User: The target is an iron-sulfur cluster carrier protein, paired with a 93-residue helical minibinder.

Target sequence: MADCNNCPSKNKCSSQQKENCGKEDFRFPQNALSEIKRVIPVISGKGGVGKSSITSMLAVLMRRKGYKTAILDADVTGPSIPRMFGLKSGGVQGDNNGMYPVTTHNDIRVMSVNLLLKEEDQPVVWRGPVIAGAIKQFWSDVIWEDIDYMFIDMPPGTGDVPLTVFQSLPVDGVIIATSPQELVSVIVKKAVHMANKMNIEVAGIVENMSYVLCPDCGKRIDVFGSGKTEEIASAMGIPFLGKVPMDLNIAKLSDLGEIEKFTGDYLDFCIEYLEERFPV

Starting binder: GEEEQLEVLEEALEIIEENSEGVEELVEEIREAFKEGNRQKLIDLREDLMEEGVSKEVNEELQEIVEEQMKKGRENDRIFQFMILILAAAGNQ

Backbone model:
Amino acid sequence: MADCNNCPSKNKCSSQQKENCGKEDFRFPQNALSEIKRVIPVISGKGGVGKSSITSMLAVLMRRKGYKTAILDADVTGPSIPRMFGLKSGGVQGDNNGMYPVTTHNDIRVMSVNLLLKEEDQPVVWRGPVIAGAIKQFWSDVIWEDIDYMFIDMPPGTGDVPLTVFQSLPVDGVIIATSPQELVSVIVKKAVHMANKMNIEVAGIVENMSYVLCPDCGKRIDVFGSGKTEEIASAMGIPFLGKVPMDLNIAKLSDLGEIEKFTGDYLDFCIEYLEERFPV
Amino acid sequence: GEEEQLEVLEEALEIIEENSEGVEELVEEIREAFKEGNRQKLIDLREDLMEEGVSKEVNEELQEIVEEQMKKGRENDRIFQFMILILAAAGNQ
Repeated sequence: MADCNNCPSKNKCSSQQKENCGKEDFRFPQNALSEIKRVIPVISGKGGVGKSSITSMLAVLMRRKGYKTAILDADVTGPSIPRMFGLKSGGVQGDNNGMYPVTTHNDIRVMSVNLLLKEEDQPVVWRGPVIAGAIKQFWSDVIWEDIDYMFIDMPPGTGDVPLTVFQSLPVDGVIIATSPQELVSVIVKKAVHMANKMNIEVAGIVENMSYVLCPDCGKRIDVFGSGKTEEIASAMGIPFLGKVPMDLNIAKLSDLGEIEKFTGDYLDFCIEYLEERFPV
Repeated sequence: GEEEQLEVLEEALEIIEENSEGVEELVEEIREAFKEGNRQKLIDLREDLMEEGVSKEVNEELQEIVEEQMKKGRENDRIFQFMILILAAAGNQ
């Protein structure tokens, strides 16, 4: 709504609704049987940074703390989230109230376009607007029930799906997943600019693939240097929430569909920050 | 409303029938289940569509219908919800 003075519904709005007019015109209702307290998308400036691994690990850690946790998988370029949790496609169930999410071994609720497909490795070659429509359906038609934290695994870059999520869903704050690279400042600035344009808080930055551990002595090896992403986050006034190593155990667990067995502590601070900033 | 949703359903079912062999009874079951509001039956019938191997050509035409419904703001209609399920069943190969 550009101007409430010319709105046909002007005399029917409460004063509180008038303050929120325009923002809520694009908000999509959640399922009547659901209550989702916090919505935290995980975004990246480009592919290949391990965003889905970060999303999965955050959900696992929140669930371990006893929170009712969900993942809405909005990145249809591959079956990363379903594969990491060992979920099979094609088994969708529902009733007249909506569609049921798929539940992981440890009771994380998941929905993804890839779970609707006949085979898990079937490509999704849908047009961007159609994918965005499916994501709206996962928000409104899926019976998530009570959820404390929903993480959204976002596609890289900008397009119809990120716009739909930021415009249509009640996002609390976003986590930027990045990796050490020469252009980190440009990528982070673009992600922050997009969030600011959409009036969405940037909760913080997580740097994936940040270091390796020497297999002989356990010494940390900063393959791409250290501190650059932290300096950029500080300069922009954005929390730096953790460094995640290149961890072959995460890759192995992901290939086996057993990410819920992950044991790293490198995202513990990120979880504590989210609890404090976005309480349930 | 309901008449407009049935028109969208008929458009989708015609596309499926024109591009698939041996699905006439399945299409009629889908039509009946939709008119009855039987969501679980529709989901079950979707699985039968997946087994019949609905073609790639159907996928592109169904995407056009989905986009048209979004342009009209009809993402909350029952037909839209079912169209997403059909589109996934139609496959890409």

Where does the binder sit?

Expert: Against the target's helical stretch from P129 to D141 and nearby loops bearing F28, G94 to M99, K118, W126 and R127. All structures and binding outcomes here are computed, not measured.

User: Is the binder's M50→H/Q81→Y candidate predicted to bind more strongly?

Expert: Yes, it appears to. H50 rests against target K118, as methionine did. Y81 gives up a hydrogen bond to target D141 but makes one from its backbone to Q137, and its ring may cover both residues better. Either mutation could be responsible, and this candidate becomes the parent.

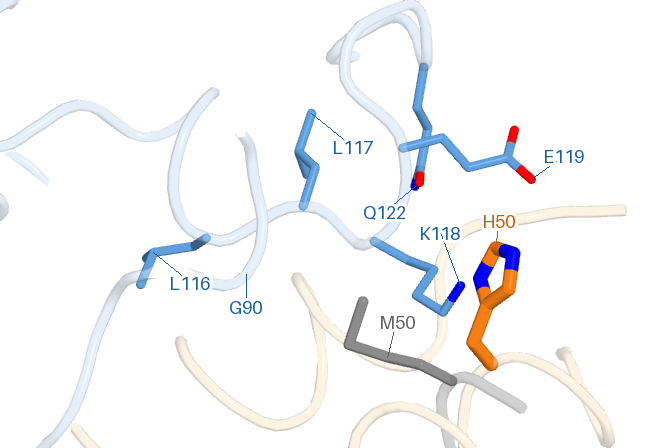
M50→H near target K118 and E119, with the old side chain gray, the new one orange and target residues blue. Dashes in these pictures mark polar contacts in a single prediction; the description keeps to bonds found in a majority of the models.

User: Does E64→Y/I84→L improve on that parent?

Expert: No, predicted binding declines. L84 keeps isoleucine's contacts with target W126, A134 and Q137, but neutral Y64 loses the salt bridge to target R127, the likelier cost.

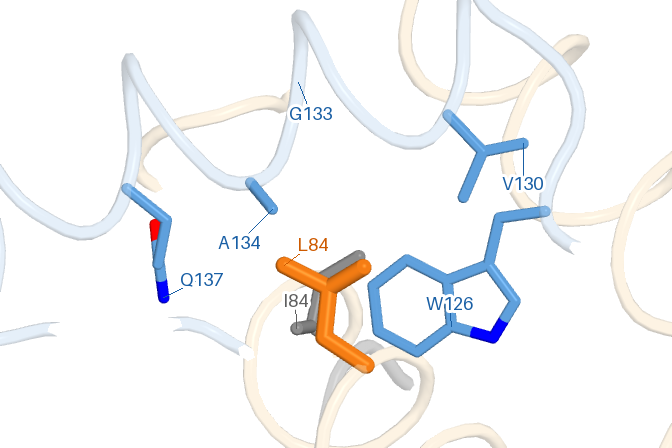
I84→L beside target W126, A134 and Q137.

User: Is R39→L/V66→A/F80→P worse than the parent?

Expert: Yes, far worse in the prediction. Binder R39 hydrogen-bonds to the backbone of target D95 and N96 and pairs with D141; leucine can do neither. A66 hardly reaches target V130, while P80 exchanges target G133 for Q137 and may distort its own helix.

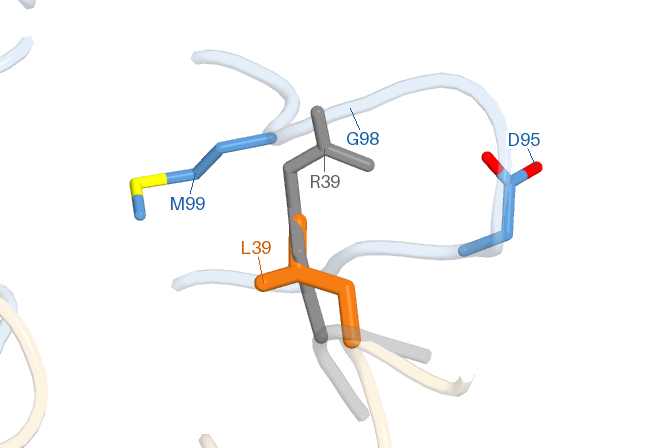
R39→L near target D95, G98 and M99, with the old binder laid onto the new pose.

User: Does E67→A/Y81→T hold onto the target as well?

Expert: No, its modelled hold is much weaker. A67 loses the salt bridge to target R127 and only grazes P129 and V130. T81 still meets target Q137 but loses the hydrogen bond there and the D141 contact. Both side chains may be too short.

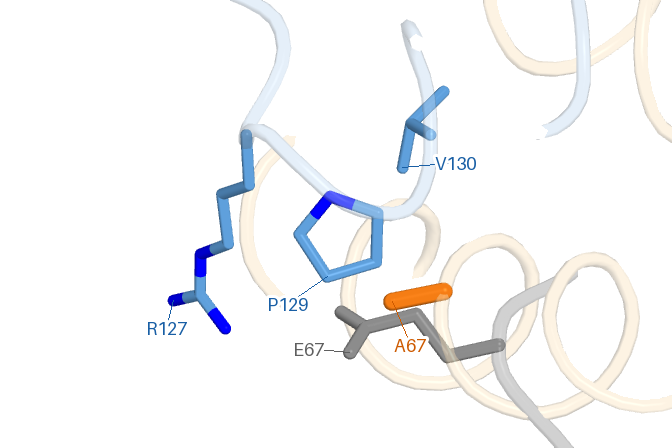
E67→A beside target R127, P129 and V130.

User: Is E36→D/Q40→M/A88→V harmful or helpful?

Expert: Very harmful, by prediction, with no reliable placement of the binder. In the parent, E36 just brushes target N96, Q40 hydrogen-bonds to target G94's backbone, and A88 nestles against target L116 and W126. Methionine cannot replace that bond, and valine may crowd alanine's niche.

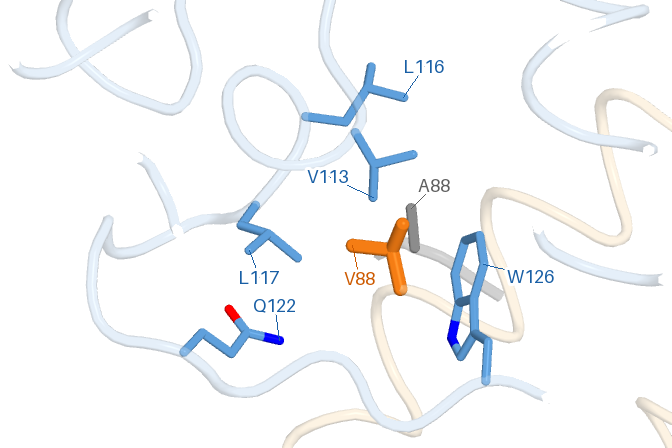
A88→V near target L116 and W126.

User: Is E67→L/F80→L/L87→A predicted to bind more strongly?

Expert: No, it appears far weaker, and its position is uncertain. It removes the charge facing target R127, the ring lying over target G133 and much of the side chain touching target W126. Any of these could matter.

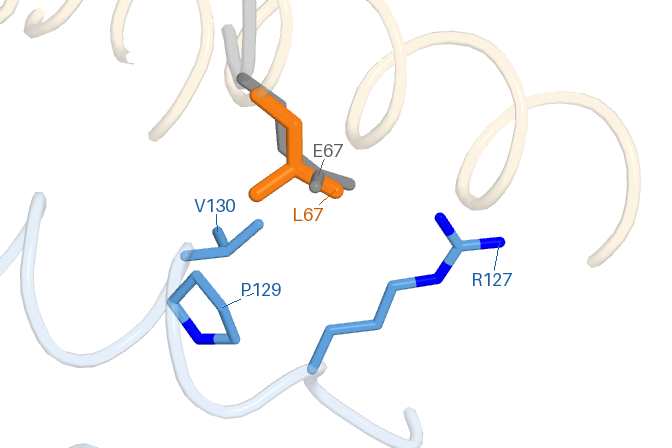
E67→L beside target R127, P129 and V130.

User: Does R46→F/Q63→L/L87→A improve binding?

Expert: No, predicted binding drops sharply, leaving no trustworthy arrangement to inspect. The parent's R46 and Q63 hydrogen-bond to the target backbone at G90 and R127, respectively, which the nonpolar replacements cannot do. A87 again offers target W126 less surface.

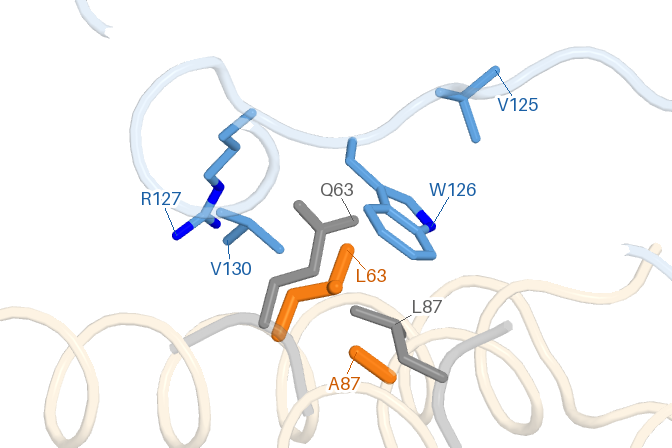
Q63→L/L87→A near target W126, R127 and V130, with the variant laid onto the parent's pose.

User: Is R46→Q/N76→K/Y81→M worse than the parent?

Expert: No, it is predicted to be better and becomes the new parent. Q46 leaves target G90 for K118, so the G90 bond seems dispensable. The longer K76 reaches target P29 as well as F28. Flexible M81 keeps tyrosine's contacts and adds target M99. Broader packing may explain the gain, though no mutation is isolated.

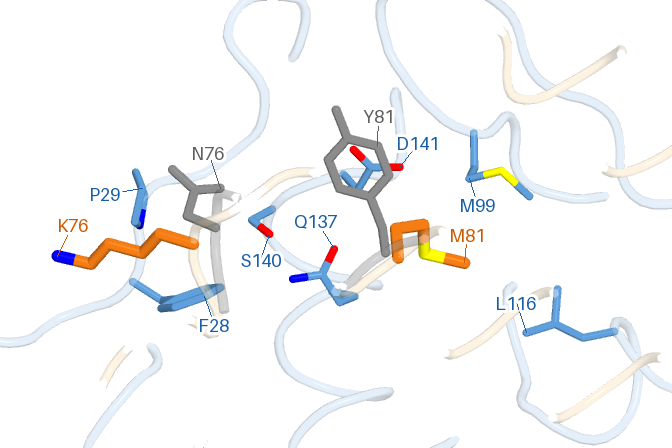
Y81→M/N76→K with target F28, P29, M99, Q137 and D141.

User: Does R39→F/E75→Y hold on as well?

Expert: No, the computed hold is far weaker. F39 touches target G98 and M99 but loses arginine's hydrogen bonds and D141 salt bridge. Y75 stays against target F28 and K136 without pairing with the lysine's charge. Aromatic packing seems a poor substitute for these polar links.

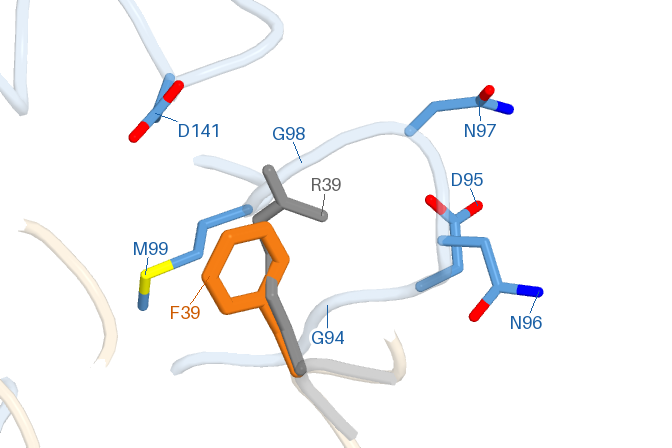
R39→F beside target G94 to M99 and D141.

User: Is R39→A/H50→F/L85→I harmful or helpful?

Expert: Strongly harmful in the prediction. F50 still meets target K118 and I85 still meets target M99, but A39 scarcely reaches target D95 and G98. Losing arginine's polar network is the likeliest cause.

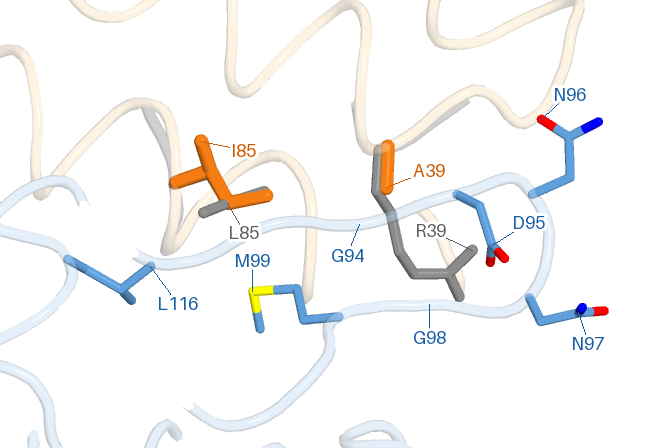
R39→A/L85→I near target G94 to M99 and L116.

User: Is E60→Q/E75→S/F80→K predicted to bind more strongly?

Expert: No, it appears much weaker, with no dependable docking. The acids that paired with target R127 and K136 are gone, and lysine replaces the ring over target G133 and Q137, perhaps bringing unwelcome positive charge near K136.

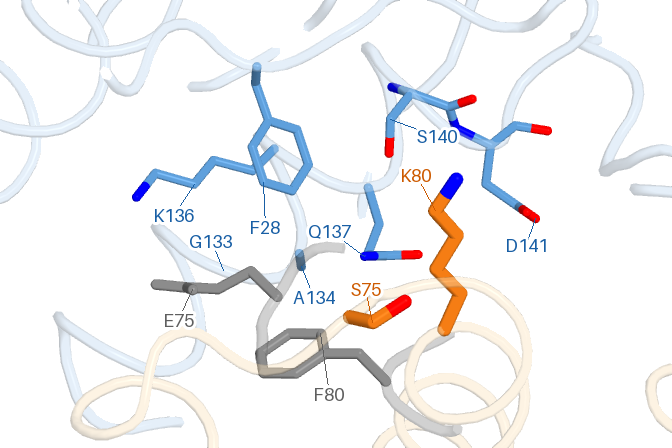
E75→S/F80→K near target F28, G133, K136 and Q137, with the variant laid onto the parent's pose.

User: Does N38→T/E60→L/E64→D improve binding?

Expert: No, predicted binding is on a par, so the parent stays. T38, like asparagine, only skims target N96. L60 loses its salt bridge to target R127, while D64 keeps its own. The acid at 60 thus looks expendable while binder positions 64 and 67 remain acidic.

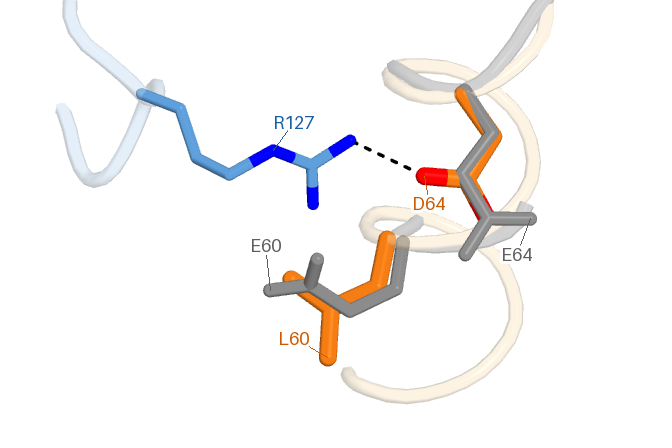
E64→D/E60→L beside target R127.

User: Is E60→I/E75→R/L87→P worse than the parent?

Expert: Yes, predicted to be far worse, without a credible binding position. Since leucine was tolerated at 60, suspicion falls on the others. R75 may repel target K136, and proline may disrupt the helix where L87 met target W126.

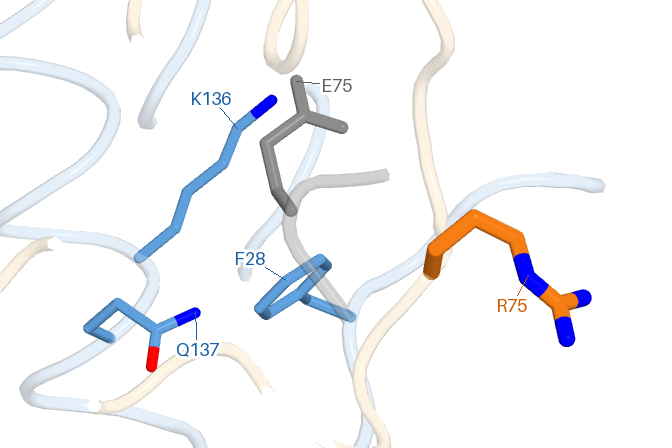
E75→R near target F28, K136 and Q137, with the variant laid onto the parent's pose.

User: Does Q63→R/K76→M/A88→V hold on as well?

Expert: No, its modelled hold is far poorer and its placement unreliable. Q63 hydrogen-bonded to target R127's backbone, where another arginine could be repelled. M76 removes a charge beside target F28 and P29, and V88 may again crowd target L116 and W126.

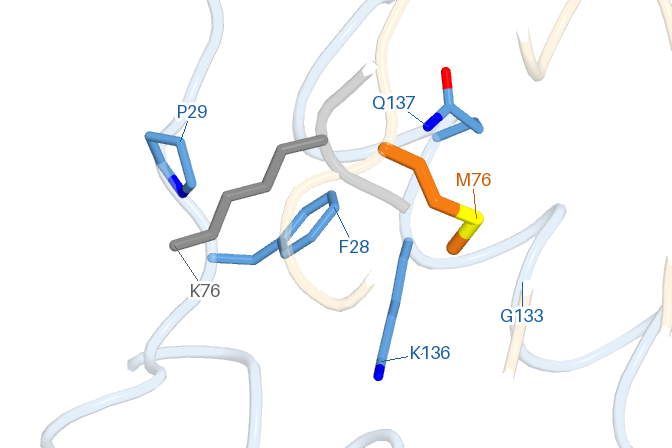
K76→M near target F28 and P29, with the variant laid onto the parent's pose.

User: Is M70→Q/L85→I/A90→V harmful or helpful?

Expert: Helpful, according to the prediction, and it is carried forward. Q70 gives up methionine's contact with target G133 but adds a hydrogen bond to P129's backbone, a plausible source of the gain. I85 stays on target M99, and V90 lightly touches target Q122, where alanine had no lasting contact.

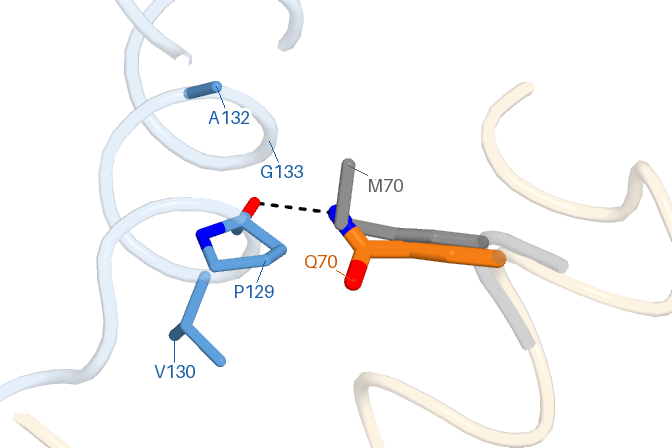
M70→Q beside target P129, V130 and G133.

User: Which design is best overall, and what does this target want?

Expert: That last candidate, predicted to bind far better than the start, with a confidently modelled interface. It carries R46→Q/M50→H/M70→Q/N76→K/Q81→M/L85→I/A90→V.

Final binder: GEEEQLEVLEEALEIIEENSEGVEELVEEIREAFKEGNRQKLIDLQEDLHEEGVSKEVNEELQEIVEEQQKKGREKDRIFMFMIIILAAVGNQ

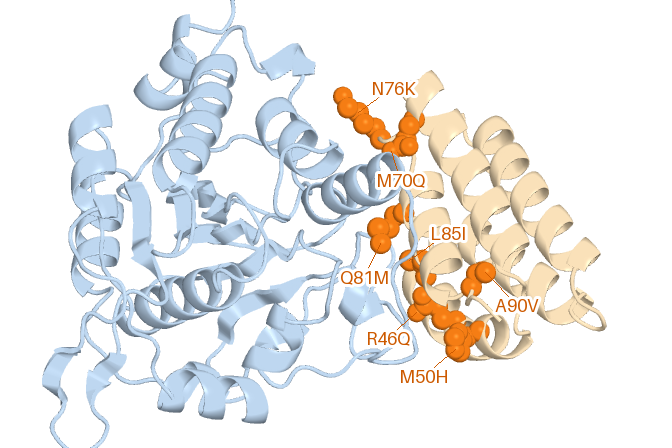
The final complex, target pale blue and binder pale orange, with side chains that differ from the start as orange spheres.

The predictions favor charged and polar anchors around a snug nonpolar center. On the binder, that means R39 for the target's D95 and N96 backbone and D141, acids at 64 and 67 for target R127, and E75 for target K136. Glutamines at 40, 63 and 70 suit exposed target backbone, while Q46 and H50 lie against target K118, and K76 against target F28 and P29.

In the center, they favor binder F80 over target G133, M81 and I85 against target M99, and I84, L87 and a small A88 around target W126.

They disfavor nonpolar replacements at 39, removing the acids at 64, 67 or 75, shrinking 81 or 87, valine at 88, and prolines in the contact helix. Because every candidate combines mutations, each single-position preference remains an inference.